The target is a ProQ/FINO family protein with this sequence: MTKPWTVSRGPIVAADIDIHKAEAINALLVRPIGILPGKLGDHIRPFAIGLFEEIRALLKPDVGVTTLRRTVAAFVHSRRYYFASAQPDSFRHDIDGRQLEPVSDDDRVTAQNRFLTVEQ

The starting binder is a nanobody, numbered sequentially along its chain: QVQLQESGGGLVQAGGSLRLSCTTSGLISIINAISWFRQAPGEEREFVGAIRWGGSRTDYADSVKGRFTISRDNAKNTFYLQMNSLKTEDTAVYYCAADLVGFSRRADDYDYWGQGTQVTVSS

Structure prediction before any mutation:
């Protein structure tokens, strides 16, 4: 039985690898999006449910959706993304990086379990 | 690397009920949502409903809202489609599918698919 974590590690800072994954996403878009970390000190901000559809709408005309899906997957299936999502005080964010609703208890537990089992 | 398998299809009279199952295996840690689609002969696949992997958030097509319910077995990697008040127009092959990055109604956004299970609703 998995209990949700109750002690926050605070905001989770993106590492270089997370910033590179975010840059790869932005490179496919007609403009960068504010939710993604772009520089040292930026946080990993969990995506709102359904955010992919908004990101897809910004895809450059000559880039395939499969490429975008693969590139976004690399960012959202990372250990730090799951760690950020699993924090007891985690929030979802809109495409501009503005805070929305809390990550639900069910999604926090899912993220926690994935963090504990993902080896990379 | 995700495998999906549907079961529970069959023949049922209009007004009846069926429960379909979708069992997930393989690299399930990358699944964001499981959905059900259906396809009648000569038609494109139609969104039926979706559920987030870890949560209670569901989405249903208007044509099935109030009649169909998607749920998950907490102890297992199995998702259910409970279909009530079935109509002849519900006759189709039903597919479960996995969306790795979103919570989409679009078939094109689903990366892995089951083989399908036939549901036939007779009058």
């Amino acid at each position: 039985m998995t209990k949700p974590w109750t002690v926050s590690r605070g905001p989770i800072v993106a590492a270089d690898i997370d910033i590179h994954k975010a840059e790869a996403i932005n490179a496919l878009l007609v403009r960068p999006i504010g939710i993604l970390p772009g520089k040292l000190g930026d946080h990993i901000r969990p995506f709102a449910i359904g955010l992919f559809e908004e990101i897809r709408a910004l895809l450059k005309p000559d880039v395939g959706v499969t490429t975008l899906r693969r590139t976004v997957a690399a960012f959202v299936h990372s250990r730090r993304y799951y760690f950020a999502s699993a924090q007891p005080d985690s929030f979802r964010h809109d495409i501009d990086g503005r805070q929305l609703e809390p990550v639900s208890d069910d999604d926090r537990v899912t993220a926690q379990n994935r963090f504990l089992t993902v080896e990379q | 690397q995700v495998q999906l398998q549907e079961s529970g299809g069959g023949l049922v009279q209009a007004g009846g009920s069926l429960r379909l199952s979708c069992t997930t295996s393989g690299l399930i840690s990358i699944i964001n949502a499981i959905s059900w689609f259906r396809q009648a002969p000569g038609e494109e696949r139609e969104f039926v409903g979706a559920i987030r992997w870890g949560g209670s958030r569901t989405d249903y097509a208007d044509s099935v809202k109030g009649r169909f319910t998607i749920s998950r077995d907490n102890a297992k990697n199995t998702f259910y489609l409970q279909m009530n008040s079935l109509k002849t127009e519900d006759t189709a092959v039903y597919y479960c599918a996995a969306d790795l990055v979103g919570f989409s109604r679009r078939a094109d956004d689903y990366d892995y698919w089951g083989q399908g299970t036939q549901v036939t609703v007779s009058s």

All structures and binding effects described here are predicted by computation rather than measured.

The first mutant combines L100S and S104G in the binder's CDR3. L100 hydrogen-bonds through its backbone to target H77, and S104 hydrogen-bonds to target E53. This variant's affinity probably stays about level with the starting design, which remains the running best. Both new residues bond to the same partners through their backbones, which may explain the tolerance, and binder D108 gains a salt bridge to target R56.

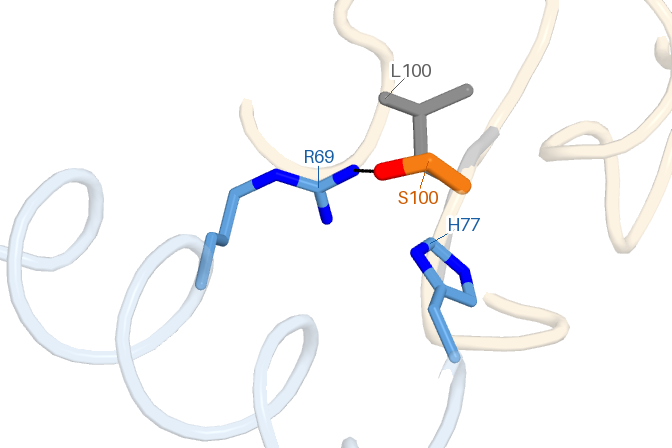
L100S is shown with target R69 and H77, with the old side chain gray, the new one orange and target residues blue. Only one of the repeated predictions is pictured each time, with dashes for its possible hydrogen bonds; a bond that most other predictions lack is treated as absent in the text.

The next mutant pairs S29G in CDR1 with G54D in CDR2. S29 rests against target R114 and makes backbone hydrogen bonds to it and Y82, while G54 grazes target D106, D107 and T110. The pair is expected to lower affinity sharply, and no reliable bound structure emerges. Repulsion between D54 and the target aspartates is plausible, but losing S29 could also matter.

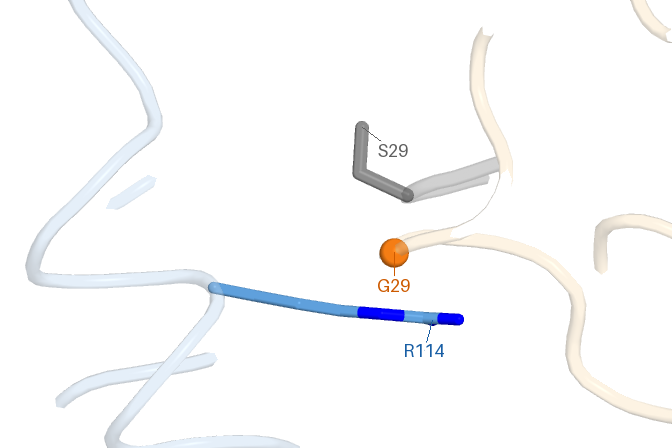
S29G is overlaid on the earlier design's pose beside target R114.

G102A adds a methyl group to a CDR3 residue that only brushes target F52. Introducing it is predicted to raise binding, and it joins the running best. A102 now packs against F52, and this nonpolar contact apparently outweighs the loss of binder D99's salt bridge to target R69.

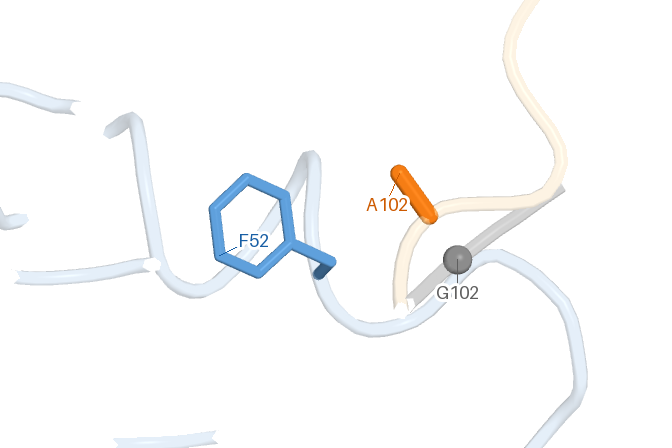
G102A is shown with target F52.

G54S changes the CDR2 glycine, which now lightly touches target D106 and T110. This variant's affinity probably rises above the running best, and the change is kept. S54 lies against target D106 and D107 and hydrogen-bonds to D107. A small, neutral hydrogen-bond donor seems well suited to this acidic patch.

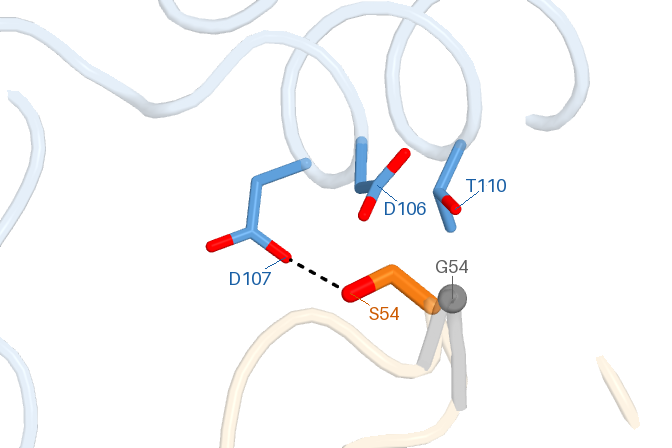
G54S is shown with target D106, D107 and T110.

Y110Q replaces a CDR3 tyrosine that has no lasting contact with the target. The change is expected to raise affinity and is carried forward. Q110 makes no lasting contact either. Binder D99 regains its salt bridge, while binder I28 and W53 lose interactions with target R114, and binder D108 loses a backbone bond to target R69. These shifts do not clearly explain the gain.

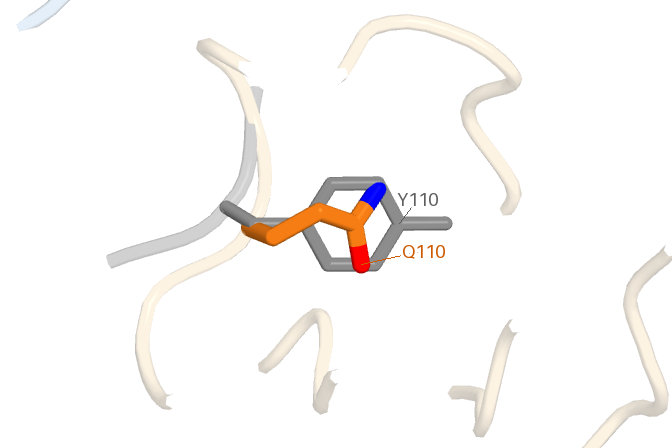
Y110Q is shown with no target residue near enough to draw.

R106Y replaces a CDR3 arginine that forms a salt bridge with target E53 and lies against the like-charged target R56. Introducing it is predicted to lower binding greatly, so R106 stays. The tyrosine touches E53 but cannot pair with its charge, suggesting that the salt bridge is worth more than relief from repulsion by R56.

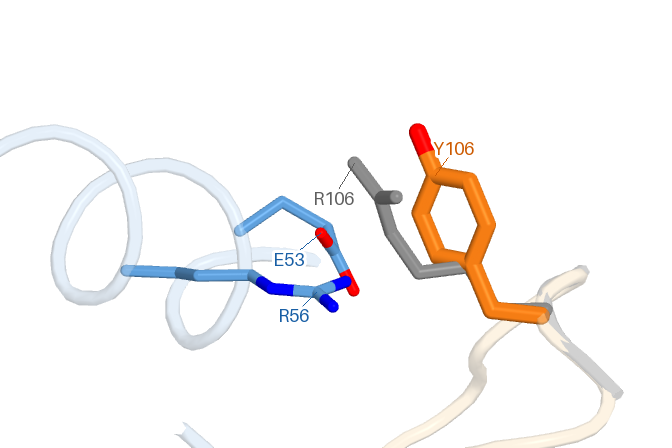
R106Y is shown with target E53 and R56.

A102L and F103L come together in CDR3, where A102 touches target F52 and F103 touches target I49. This mutant's affinity probably rises above the running best, and both changes are kept. L102 reaches target F47, I49, L51 and F52, while L103 keeps the I49 contact and adds a backbone-to-backbone hydrogen bond there. Binder N32 and S104 gain hydrogen bonds to target R114 and E53, respectively, though binder R106 loses its salt bridge. Fuller coverage of the hydrophobic patch likely helps, with the credit belonging to the pair.

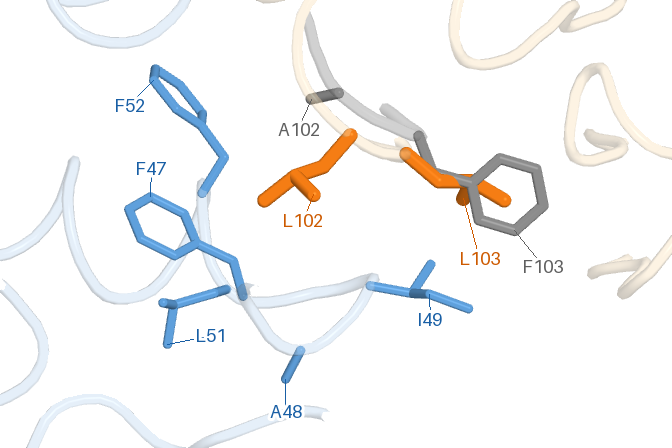
A102L and F103L are shown with target F47, A48, I49, L51 and F52.

N32Y alters the CDR1 asparagine that now hydrogen-bonds to target R114. The change is expected to lower affinity severely and is dropped. No dependable binding arrangement is found, perhaps because the ring is too large for the space in which asparagine makes its bond.

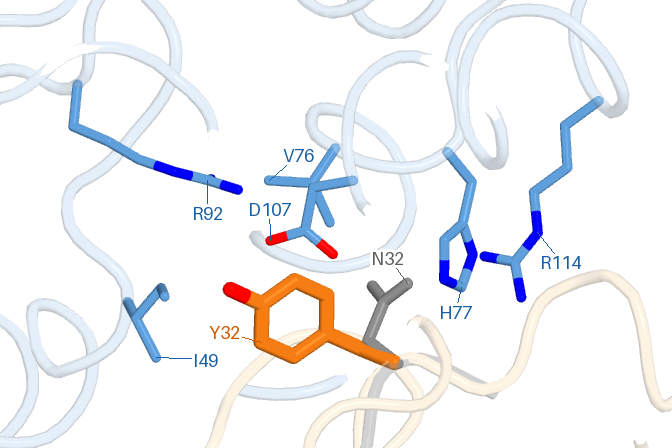
N32Y is overlaid on the earlier pose among target I49, V76, H77, R92, D107 and R114.

L103F restores phenylalanine where the binder's leucine touches target I49 and bonds to its backbone. Introducing it is predicted to weaken binding greatly, so L103 stays. The binder's placement becomes uncertain. Since phenylalanine is accommodated beside G102 or A102, the larger L102 may need a less bulky neighbor.

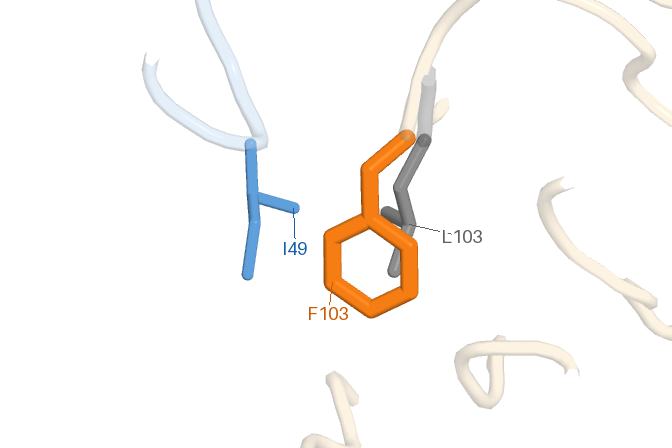
L103F is overlaid on the earlier pose beside target I49.

D109I changes a CDR3 aspartate that packs against target F52 and R69, forms a salt bridge with R56 and bonds to R69 through its backbone. This variant's affinity probably sinks far below the running best. No convincing complex results, plausibly because a branched, nonpolar side chain cannot balance the nearby arginines.

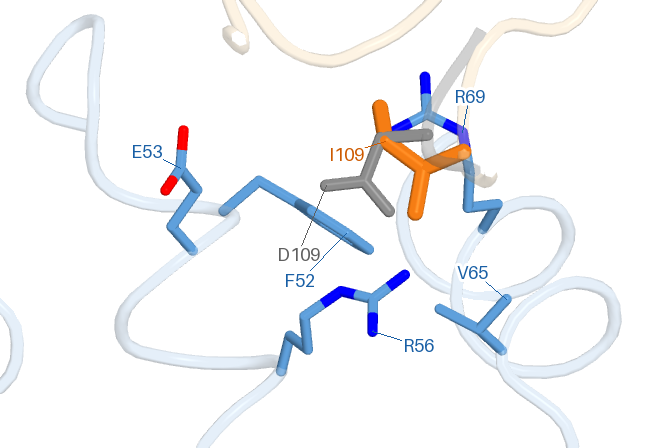
D109I is overlaid on the earlier pose with target F52, E53, R56, V65 and R69.

Another mutant combines L100G with D109E. Binder L100 makes a backbone bond to target H77, and D109 engages target F52, R56 and R69. The pair is expected to lower affinity sharply, and its binding geometry is unresolved. Glutamate keeps the charge but may be too long, or glycine may loosen the loop; the two effects cannot be separated.

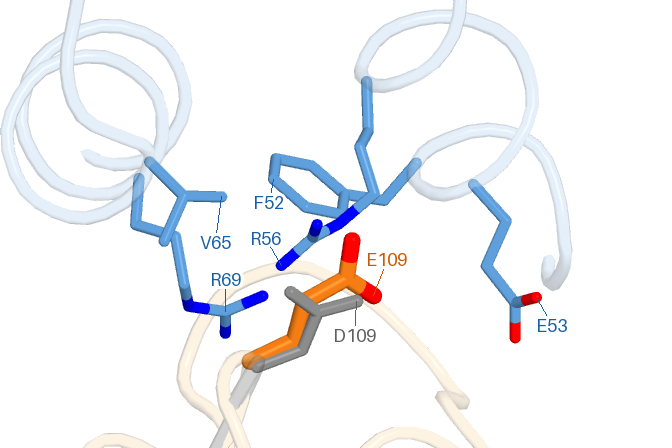
D109E is overlaid on the earlier pose with target F52, E53, R56, V65 and R69.

L102Y replaces the binder leucine nestled against target F47, I49, L51 and F52. Introducing it is predicted to lower binding greatly, so L102 stays. Of those partners the tyrosine keeps only F52, and it hydrogen-bonds to target E53 instead. Neighboring binder V101 loses contact with target V72 and A73. The large, polar-tipped ring seems to fit this patch poorly.

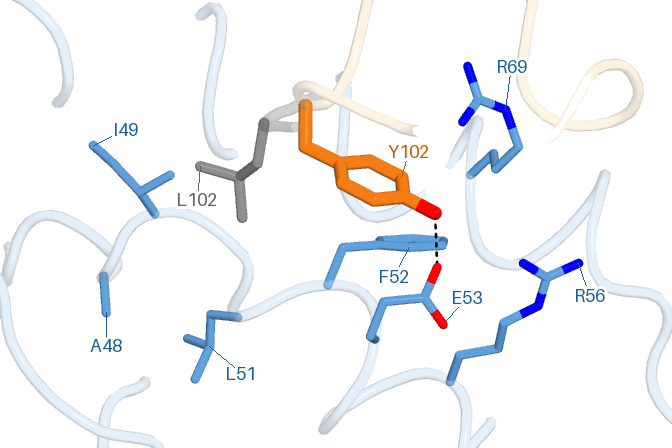
L102Y is shown with target A48, I49, L51, F52, E53, R56 and R69.

I31V in CDR1 accompanies R52K in CDR2. I31 bonds through its backbone to target R114, while R52 touches target I49, lies near R92 and forms a salt bridge with D107. This mutant's affinity probably sinks far below the running best. V31 keeps the backbone bond, but K52 loses the salt bridge. That points toward the lysine as the cause, although neither change is tested alone.

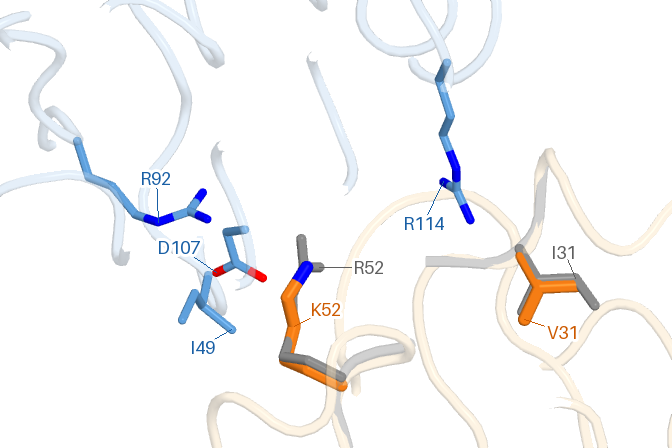
R52K and I31V are shown with target I49, R92, D107 and R114.

R57W in CDR2 and L103W in CDR3 replace residues that both touch target I49, with L103 also bonding to its backbone. The pair is expected to lower affinity and is not kept. Both tryptophans still touch I49, but the backbone bond disappears, as does binder L102's contact with I49. Crowding at position 103 would agree with L103F, though R57W may contribute.

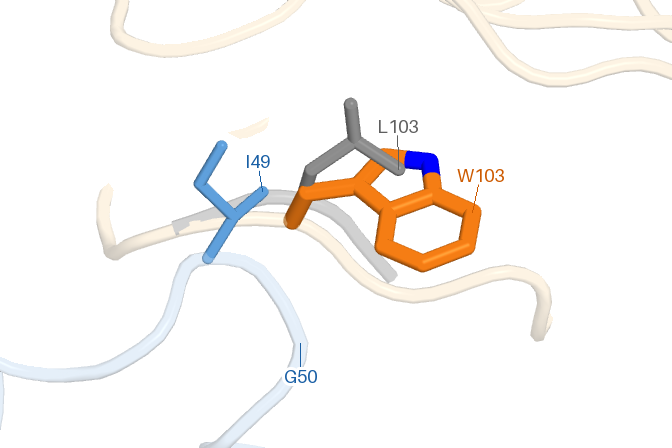
L103W is shown with target I49 and G50.

D99Q changes the CDR3 aspartate that pairs with target R69. Introducing it is predicted to reduce binding greatly, so D99 stays. Q99 has no stable target contact, and binder N32, R52 and L102 lose interactions with target R114, I49 and F47, respectively. Because G102A improves despite losing the same salt bridge, the aspartate may also help position the loops.

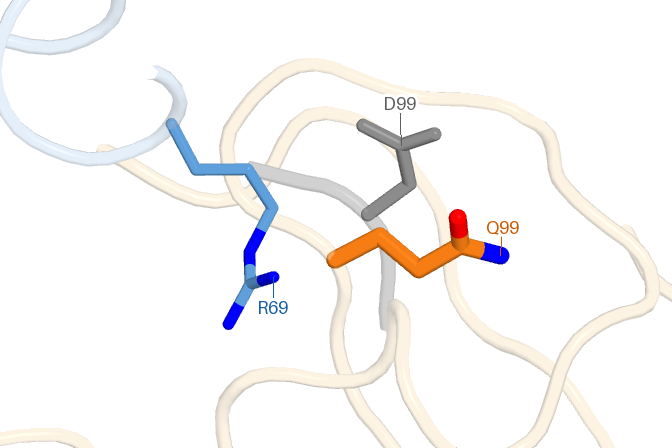
D99Q is shown with target R69.

I28W in CDR1 is paired with S54E in CDR2. I28 only grazes target R114, while S54 sits against target D106 and hydrogen-bonds to D107. This variant's affinity probably falls far below the running best, and no trustworthy pose is obtained. As with G54D, an acid faces an acidic patch, which suggests repulsion, but in each mutant the accompanying change may share the blame.

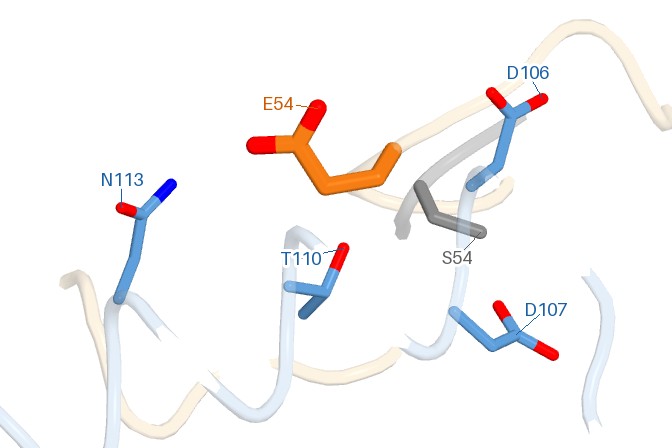
S54E is overlaid on the earlier pose with target D106, D107, T110 and N113.

The best design overall carries G54S, G102L, F103L and Y110Q and is predicted to bind far better than the start. Its sequence is: QVQLQESGGGLVQAGGSLRLSCTTSGLISIINAISWFRQAPGEEREFVGAIRWSGSRTDYADSVKGRFTISRDNAKNTFYLQMNSLKTEDTAVYYCAADLVLLSRRADDQDYWGQGTQVTVSS

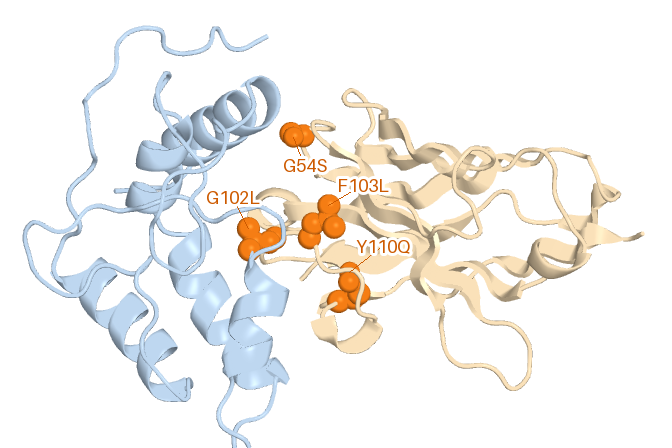
The final complex shows the target in pale blue, the binder in pale orange and the side chains that differ from the start as orange spheres.

The predictions favor a binder whose CDR3 lays medium-sized aliphatic side chains on the target's hydrophobic surface. Binder V101 meets target F52, V72 and A73, L102 covers F47, I49, L51 and F52, and L103 pairs with the backbone of I49. Around this core they favor aspartates at binder positions 99 and 109, facing target R69 and R56, and arginine at 106, beside target E53. Near target D107, they favor arginine at binder position 52 and a small hydrogen-bond donor at 54. CDR1 holds target H77 and R114 largely through its backbone, helped by the compact, polar N32. Glutamine is preferred to tyrosine at binder position 110, for reasons the contacts leave unclear.

The predictions disfavor tyrosine at binder positions 32, 102 and 106, an aromatic residue at 103 beside L102, and removal of the charge at 99 or 109. Less certainly, because the evidence comes from paired changes, they also argue against an acid at 54 and against assuming that a side chain of the same charge can stand in for R52 or D109.